Minibinder design against a Sphingomonas PIN domain nuclease

Target, the PIN domain nuclease of a toxin-antitoxin system: MKLLIDTHVAIWWALGNEKLSLQGRALIGDPGNDISVSIATLWEIAVKNALQRSEPIGVSVDTAARLMDEAGFDVLAIERRHLLAIERLPLHHRDPFDRMLVAQAAVDGYRLVTHDRALAAYGDHVLLV

Starting binder: MDDEEEKNMLAIIESLKESKNNEALKIAEKVFKAYKKTSNPKEKYKFWEKMATAYRRLKKLEK

Modelled complex:
């Protein structure tokens, strides 16, 4: 399967954080799966760090980028087709970073792997972990 | 779950046997032996993560 993983899932895998469920570990560790992260994940980290929020992520942009590269994840760029798709997304969720991930997964034929239960409303291509 | 980790690593080893990539296979079998030898869950995870990552990178090069 082609998997697009969200910010927390990617970092938890790279660091061996037990917050990543056994199902999430099995999906990412399966050699039959192709793993991508979105550039939107790095954008989310940069924005939240610049606002000096107490967020669960807890890493710098540079650290996150290095971890994802070392894990061998593909980085999916944001393209015009993804932006067009965002305008058509139902308003099940309002976080612009999560909406970008949903749009990219839908347009490019990925399964979205996320820890956020609210995103399951977008359909069967969302895998909760 | 050691069963899922072990299953995934064995699938990688089988794929490397099928592609006749003997250098990668030798490394993968060595990592799998180390995985089976350790009882520490965090060390087991690191061996699994290392093998999964190395295989992912190898697949990219074969494109």
């Amino acid at each position: 399967m082609k998997l697009l993983i969200d910010t927390h899932v990617a970092i938890w895998w790279a660091l061996g954080n037990e917050k990543l469920s056994l199902q999430g570990r099995a999906l990412i560790g399966d050699p039959g799966n192709d793993i991508s992260v979105s550039i939107a994940t790095l954008w989310e980290i940069a924005v939240k760090n610049a606002l000096q929020r107490s967020e669960p992520i807890g890493v710098s942009v540079d650290t996150a980028a290095r971890l994802m590269d070392e894990a061998g994840f593909d980085v999916l760029a944001i393209e015009r087709r993804h932006l067009l798709a965002i305008e058509r997304l139902p308003l099940h969720h309002r976080d612009p970073f999560d909406r970008m991930l949903v749009a990219q997964a839908a347009v490019d034929g990925y399964r979205l792997v996320t820890h956020d239960r609210a995103l399951a409303a977008y359909g069967d291509h969302v895998l909760l972990v | 779950m050691d069963d899922e980790e072990e299953k995934n690593m064995l699938a990688i080893i089988e794929s490397l046997k099928e592609s006749k990539n003997n250098e990668a296979l030798k490394i993968a079998e060595k990592v799998f032996k180390a995985y089976k030898k350790t009882s520490n869950p965090k060390e087991k995870y690191k061996f699994w993560e290392k093998m999964a990552t190395a295989y992912r990178r190898l697949k990219k090069l074969e494109k």

All structures and outcomes here are computed predictions, and none has been tested by experiment.

1. The S15K mutant is predicted to bind more strongly than the starting design and becomes the template for further swaps. The starting binder has no reliable placement, whereas Lys15, in helix 1, rests against target Pro31, perhaps because its longer side chain can reach the ring.

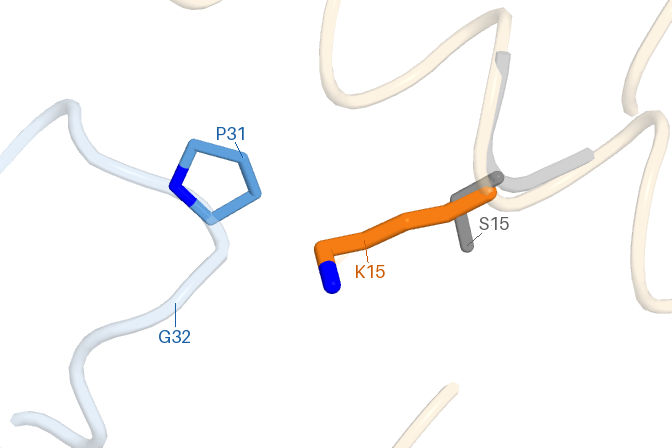
S15K near target Pro31 and Gly32, with the old side chain gray, the new one orange and target residues blue. Throughout, dashed lines are the polar contacts of just the one model drawn; a bond that most other predictions lack is treated as absent in the text.

2. The model suggests that I12L, Y55M and K60E leave affinity far lower, so the template stays. Binder Ile12 and Tyr55 lie against target Pro31, and Lys60 pairs with target Asp74; the mutant has no dependable pose. Repulsion between Glu60 and that aspartate may contribute.

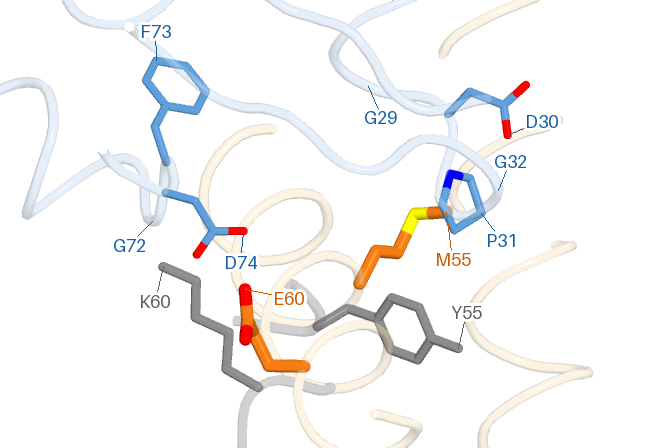
K60E and Y55M, laid onto the earlier pose, near target Pro31, Gly72 and Asp74.

3. Together, N8H, E49R and K50L are predicted to benefit binding greatly, and all are kept. The hydrogen bond from binder position 8 moves from the backbone of target Ala26 to that of Gly29. In helix 3, Arg49 adds a bond to the target Trp13 backbone and reaches Gly16, while binder Leu50 makes no lasting contact. Other contacts disappear, and no swap can be credited alone.

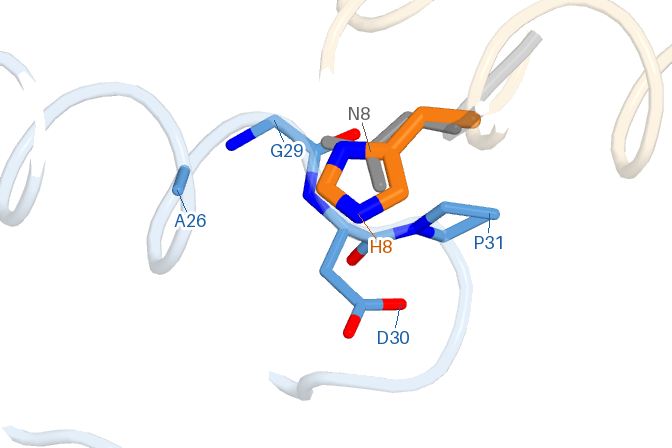
N8H beside target Ala26, Gly29, Asp30 and Pro31.

4. The mutant with H8N, K42D and Y45W is a far weaker predicted binder and is dropped. Template Lys42 touches target Glu18, and Tyr45 meets target Gly16 and Arg25; the mutant cannot be placed reliably. An acid near Glu18, extra bulk or losing the binder's histidine could each be responsible.

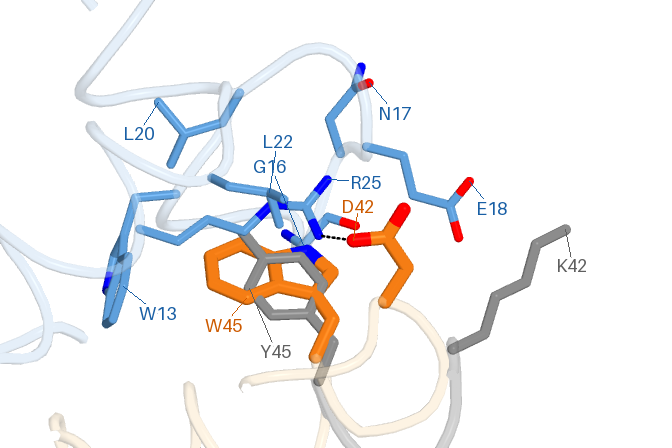
Y45W and K42D near target Gly16, Glu18 and Arg25.

5. Modelled affinity stays about where it was with A11V, which is not adopted. Binder Ala11 only grazes target Pro31, and valine fits more closely without evident reward.

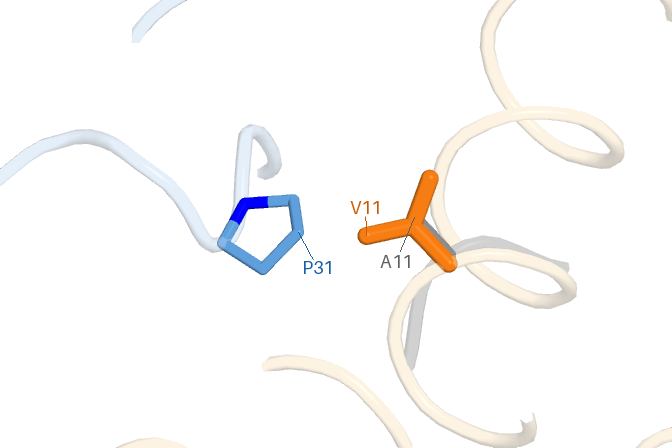
A11V next to target Pro31.

6. A52K, Y55H and R57K are predicted to be very detrimental and are discarded. In the template, Ala52 sits against target Trp13, Tyr55 against target Pro31, and Arg57 bonds to the target backbone at Asp69 and Glu70. No credible pose remains, possibly because lysine crowds the alanine's space, though that swap is not isolated.

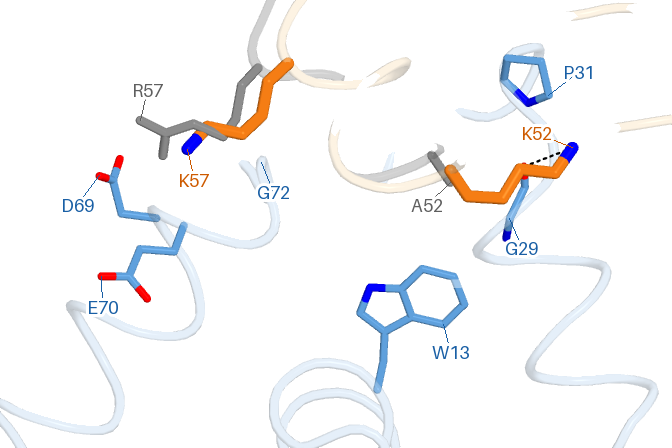
R57K and A52K near target Trp13, Asp69 and Glu70.

7. Set against the template, T53E gives a stronger predicted binder and is carried forward. Binder Thr53 touches target Ala71; glutamate keeps that contact and also meets and hydrogen-bonds to target Trp13. Its carboxylate plausibly accepts the indole NH, outweighing the bond lost between binder Arg57 and target Asp69.

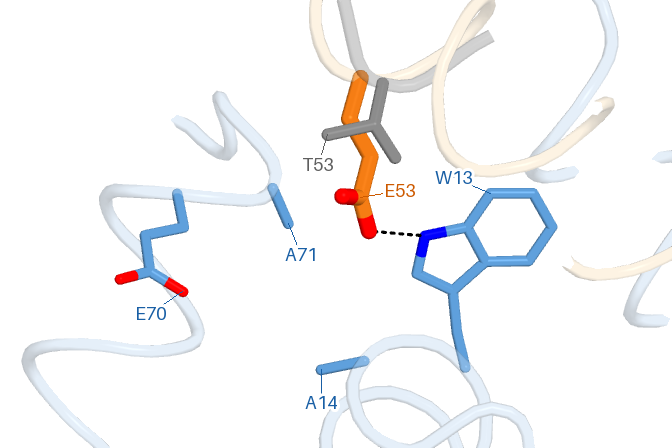
T53E beside target Trp13 and Ala71.

8. The model puts affinity higher with Y45N, W48F and K63R, and all join the template. Asn45 adds a hydrogen bond to target Arg25, and position 48 trades target Arg25 and Ala26 for Trp13. At the binder's end, Arg63 forms a salt bridge with target Asp74 that lysine lacked. Any of these may account for the gain.

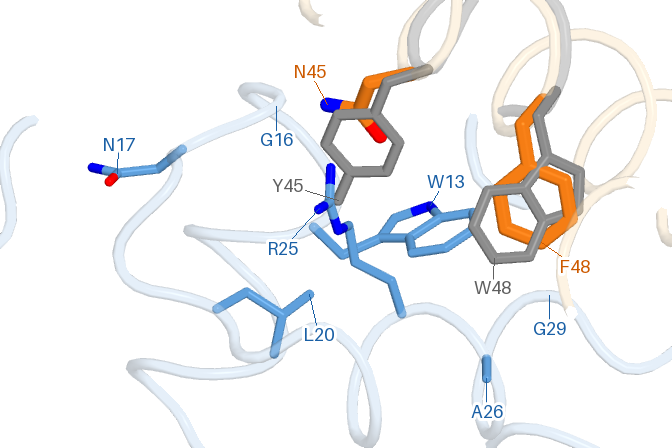
Y45N and W48F near target Trp13, Arg25 and Gly29.

9. Applied to this binder, R56N is predicted to be roughly neutral and is not kept. Arg56 reaches target Ile28, Ile35 and Phe73, while the shorter asparagine retains only Ala71 and Gly72. A new bond from binder Lys59 to the target Asn33 backbone may compensate.

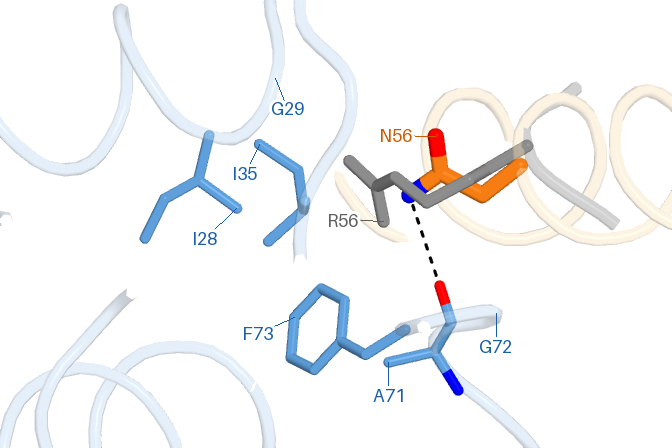
R56N among target Ile28, Ile35, Ala71 and Gly72.

10. With I27E and F48Y, the mutant is a stronger computed binder and becomes the template. Position 27, in binder helix 2, has no stable target contact either way, and Tyr48 touches target Trp13 and Gly29 as phenylalanine did. Binder Arg49 gains a bond to the target Ala14 backbone, but others are lost, so the contacts do not readily explain the improvement.

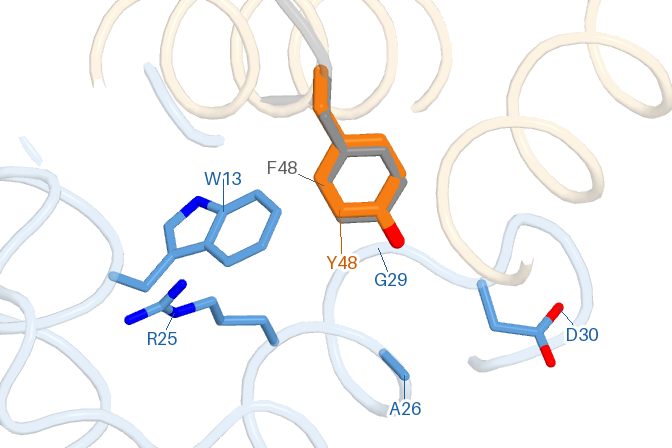
F48Y near target Trp13 and Gly29.

11. The model suggests that L58V leaves affinity essentially unchanged, and the template keeps leucine. Neither side chain engages the target from this helix 3 position.

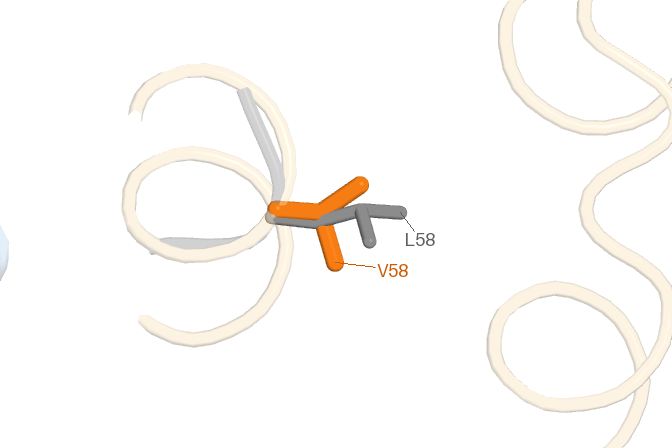
L58V, with no target residue close enough to draw.

12. R49L is predicted to be detrimental and is rejected. Leucine still touches target Trp13 but gives up Gly16 and the Ala14 backbone bond. Hydrophobic contact alone appears insufficient here, even with new polar contacts to target Arg25 elsewhere.

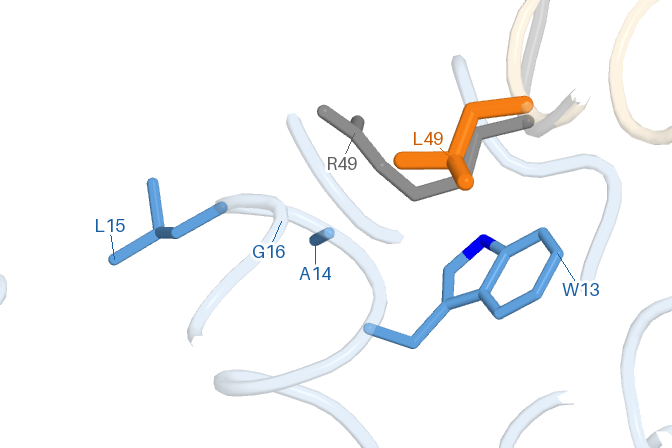
R49L beside target Trp13, Ala14 and Gly16.

13. The mutant carrying H8Y, K42P and R63K is expected to bind far more weakly and is set aside. Tyr8 lacks histidine's contact with target Gly29, and Lys63 only brushes target Asp74, losing the salt bridge. Proline may also disturb binder helix 3; the contributions cannot be separated.

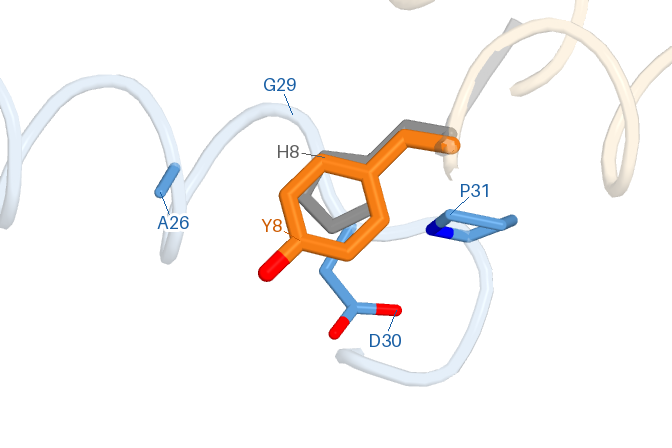
H8Y near target Ala26, Gly29, Asp30 and Pro31.

14. Computed affinity holds about level with L10R, R56N and L58V, so the template stands. Binder positions 10 and 58 remain without lasting contacts. Asn56 bonds to the target backbone at Ala71 instead of Ile28, and binder Lys59 again picks up target Asn33.

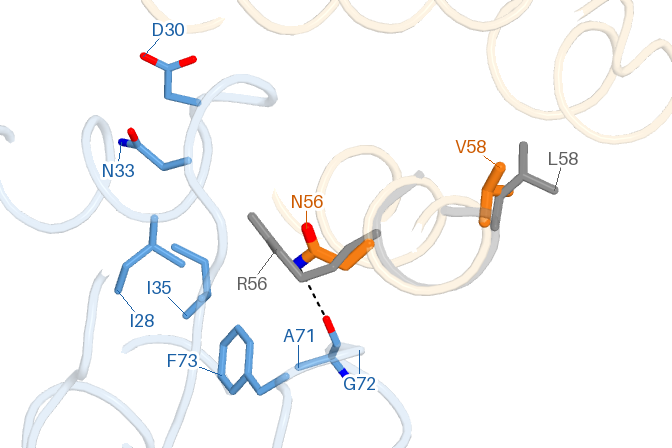
R56N and L58V, with target Ile28, Asn33, Ala71 and Gly72.

15. H8W, E53K and K60Y are predicted to harm binding severely and are not retained. The mutant has no trustworthy pose. Tryptophan may be too bulky in place of binder His8, Lys53 cannot accept a hydrogen bond from target Trp13, and Tyr60 cannot form a salt bridge with target Asp74. Which matters most is unresolved.

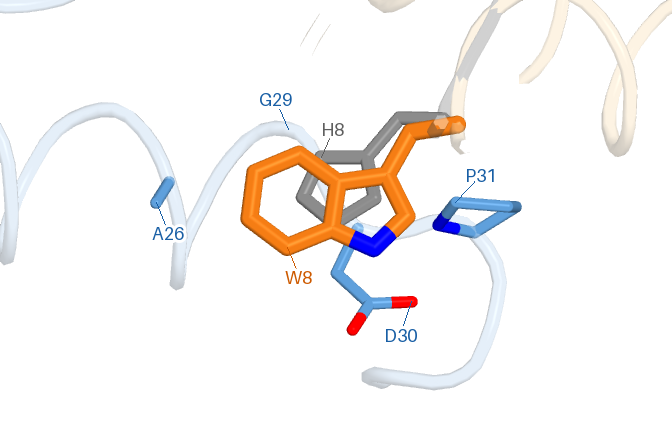
H8W beside target Ala26, Gly29, Asp30 and Pro31.

16. The R49Y mutant is a far weaker predicted binder than the template, which keeps arginine. Tyrosine leaves target Trp13, Ala14 and Gly16 for Arg25, the binder shifts, and its Lys59 loses a bond to the target Pro31 backbone. A rigid ring seems a poor substitute for a flexible hydrogen-bond donor.

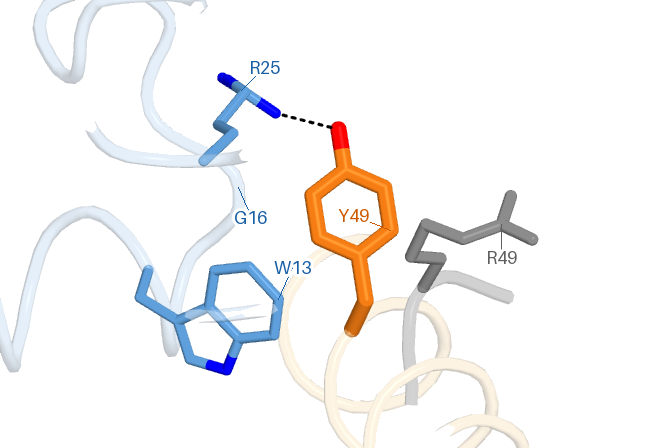
R49Y, with the old binder laid onto the new pose, near target Trp13, Gly16 and Arg25.

17. The model suggests that R56N alone leaves this template's affinity about where it was, and it is not adopted. Contacts with target Ile28 and Ile35 go, as does binder Lys60's salt bridge. Bonds to the target backbone at Ala71 and Asn33 may offset them.

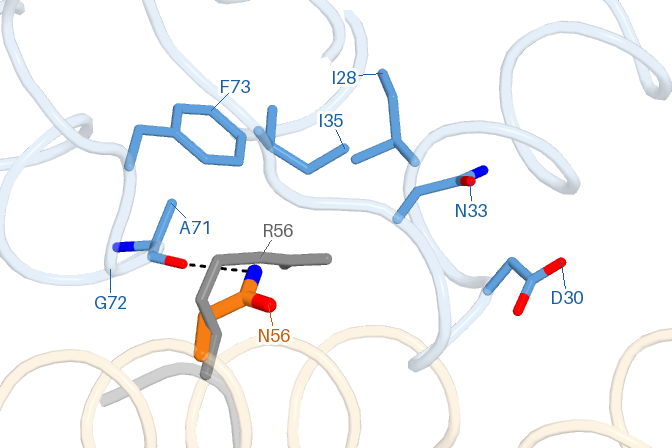
R56N near target Ile28, Asn33, Ile35 and Ala71.

18. N40D with R56N is predicted to be about neutral, leaving the template unchanged. Binder loop position 40 has no persistent target contact as either residue, and Asn56 brings the same exchange of contacts as in the previous mutant.

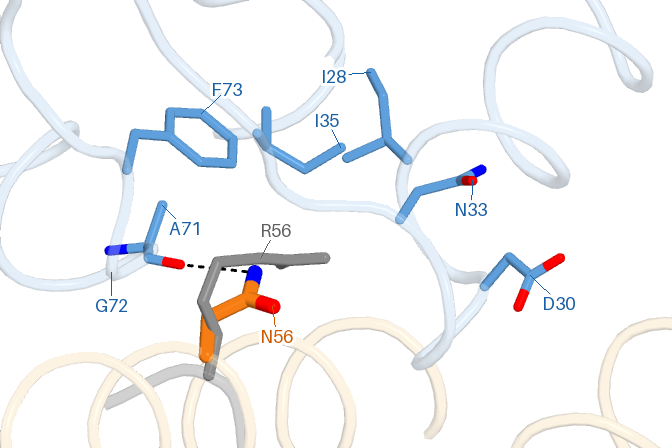
R56N beside target Ile28, Asn33, Ala71 and Gly72.

The best design overall is mutant 10, with a confidently modelled interface and far better predicted binding than the start. It carries N8H, S15K, I27E, Y45N, W48Y, E49R, K50L, T53E and K63R.

Final binder: MDDEEEKHMLAIIEKLKESKNNEALKEAEKVFKAYKKTSNPKEKNKFYRLMAEAYRRLKKLER

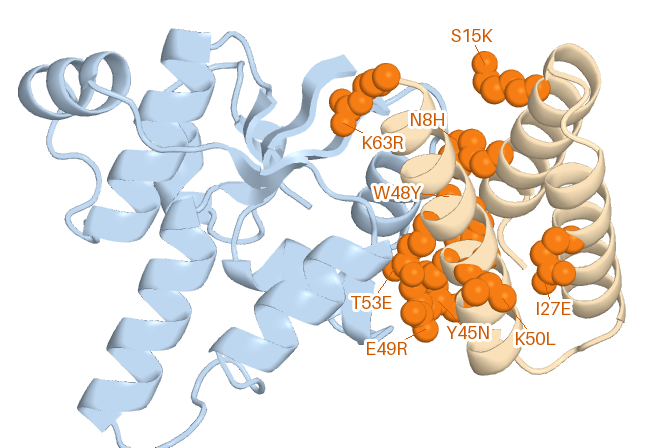
The final complex, with the target pale blue, the binder pale orange and side chains that differ from the start as orange spheres.

The predictions favor a binder whose helices 1 and 3 cover target Pro31 and Trp13 and hydrogen-bond to the nearby backbone. Binder His8, Ile12, Lys15 and Tyr55 offer the proline rings and aliphatic chains, while binder Tyr48, Arg49, a small Ala52 and Glu53 surround the tryptophan. Single swaps give the clearest support for a long side chain at 15, a flexible donor such as arginine at 49 and an acceptor such as glutamate at 53. Further along, binder Arg56, Arg57 and Lys59 bond to target backbone, and positive charges at 60 and 63 pair with target Asp74.

The model tolerates valine at binder positions 11 and 58 and asparagine at 56, without gain, and disfavors leucine and especially tyrosine at 49. Larger rings at 8, lysine at 52 or 53, replacing Tyr55 or Lys42, and removing the positive charge at 60 also look risky, although that evidence comes only from combined swaps.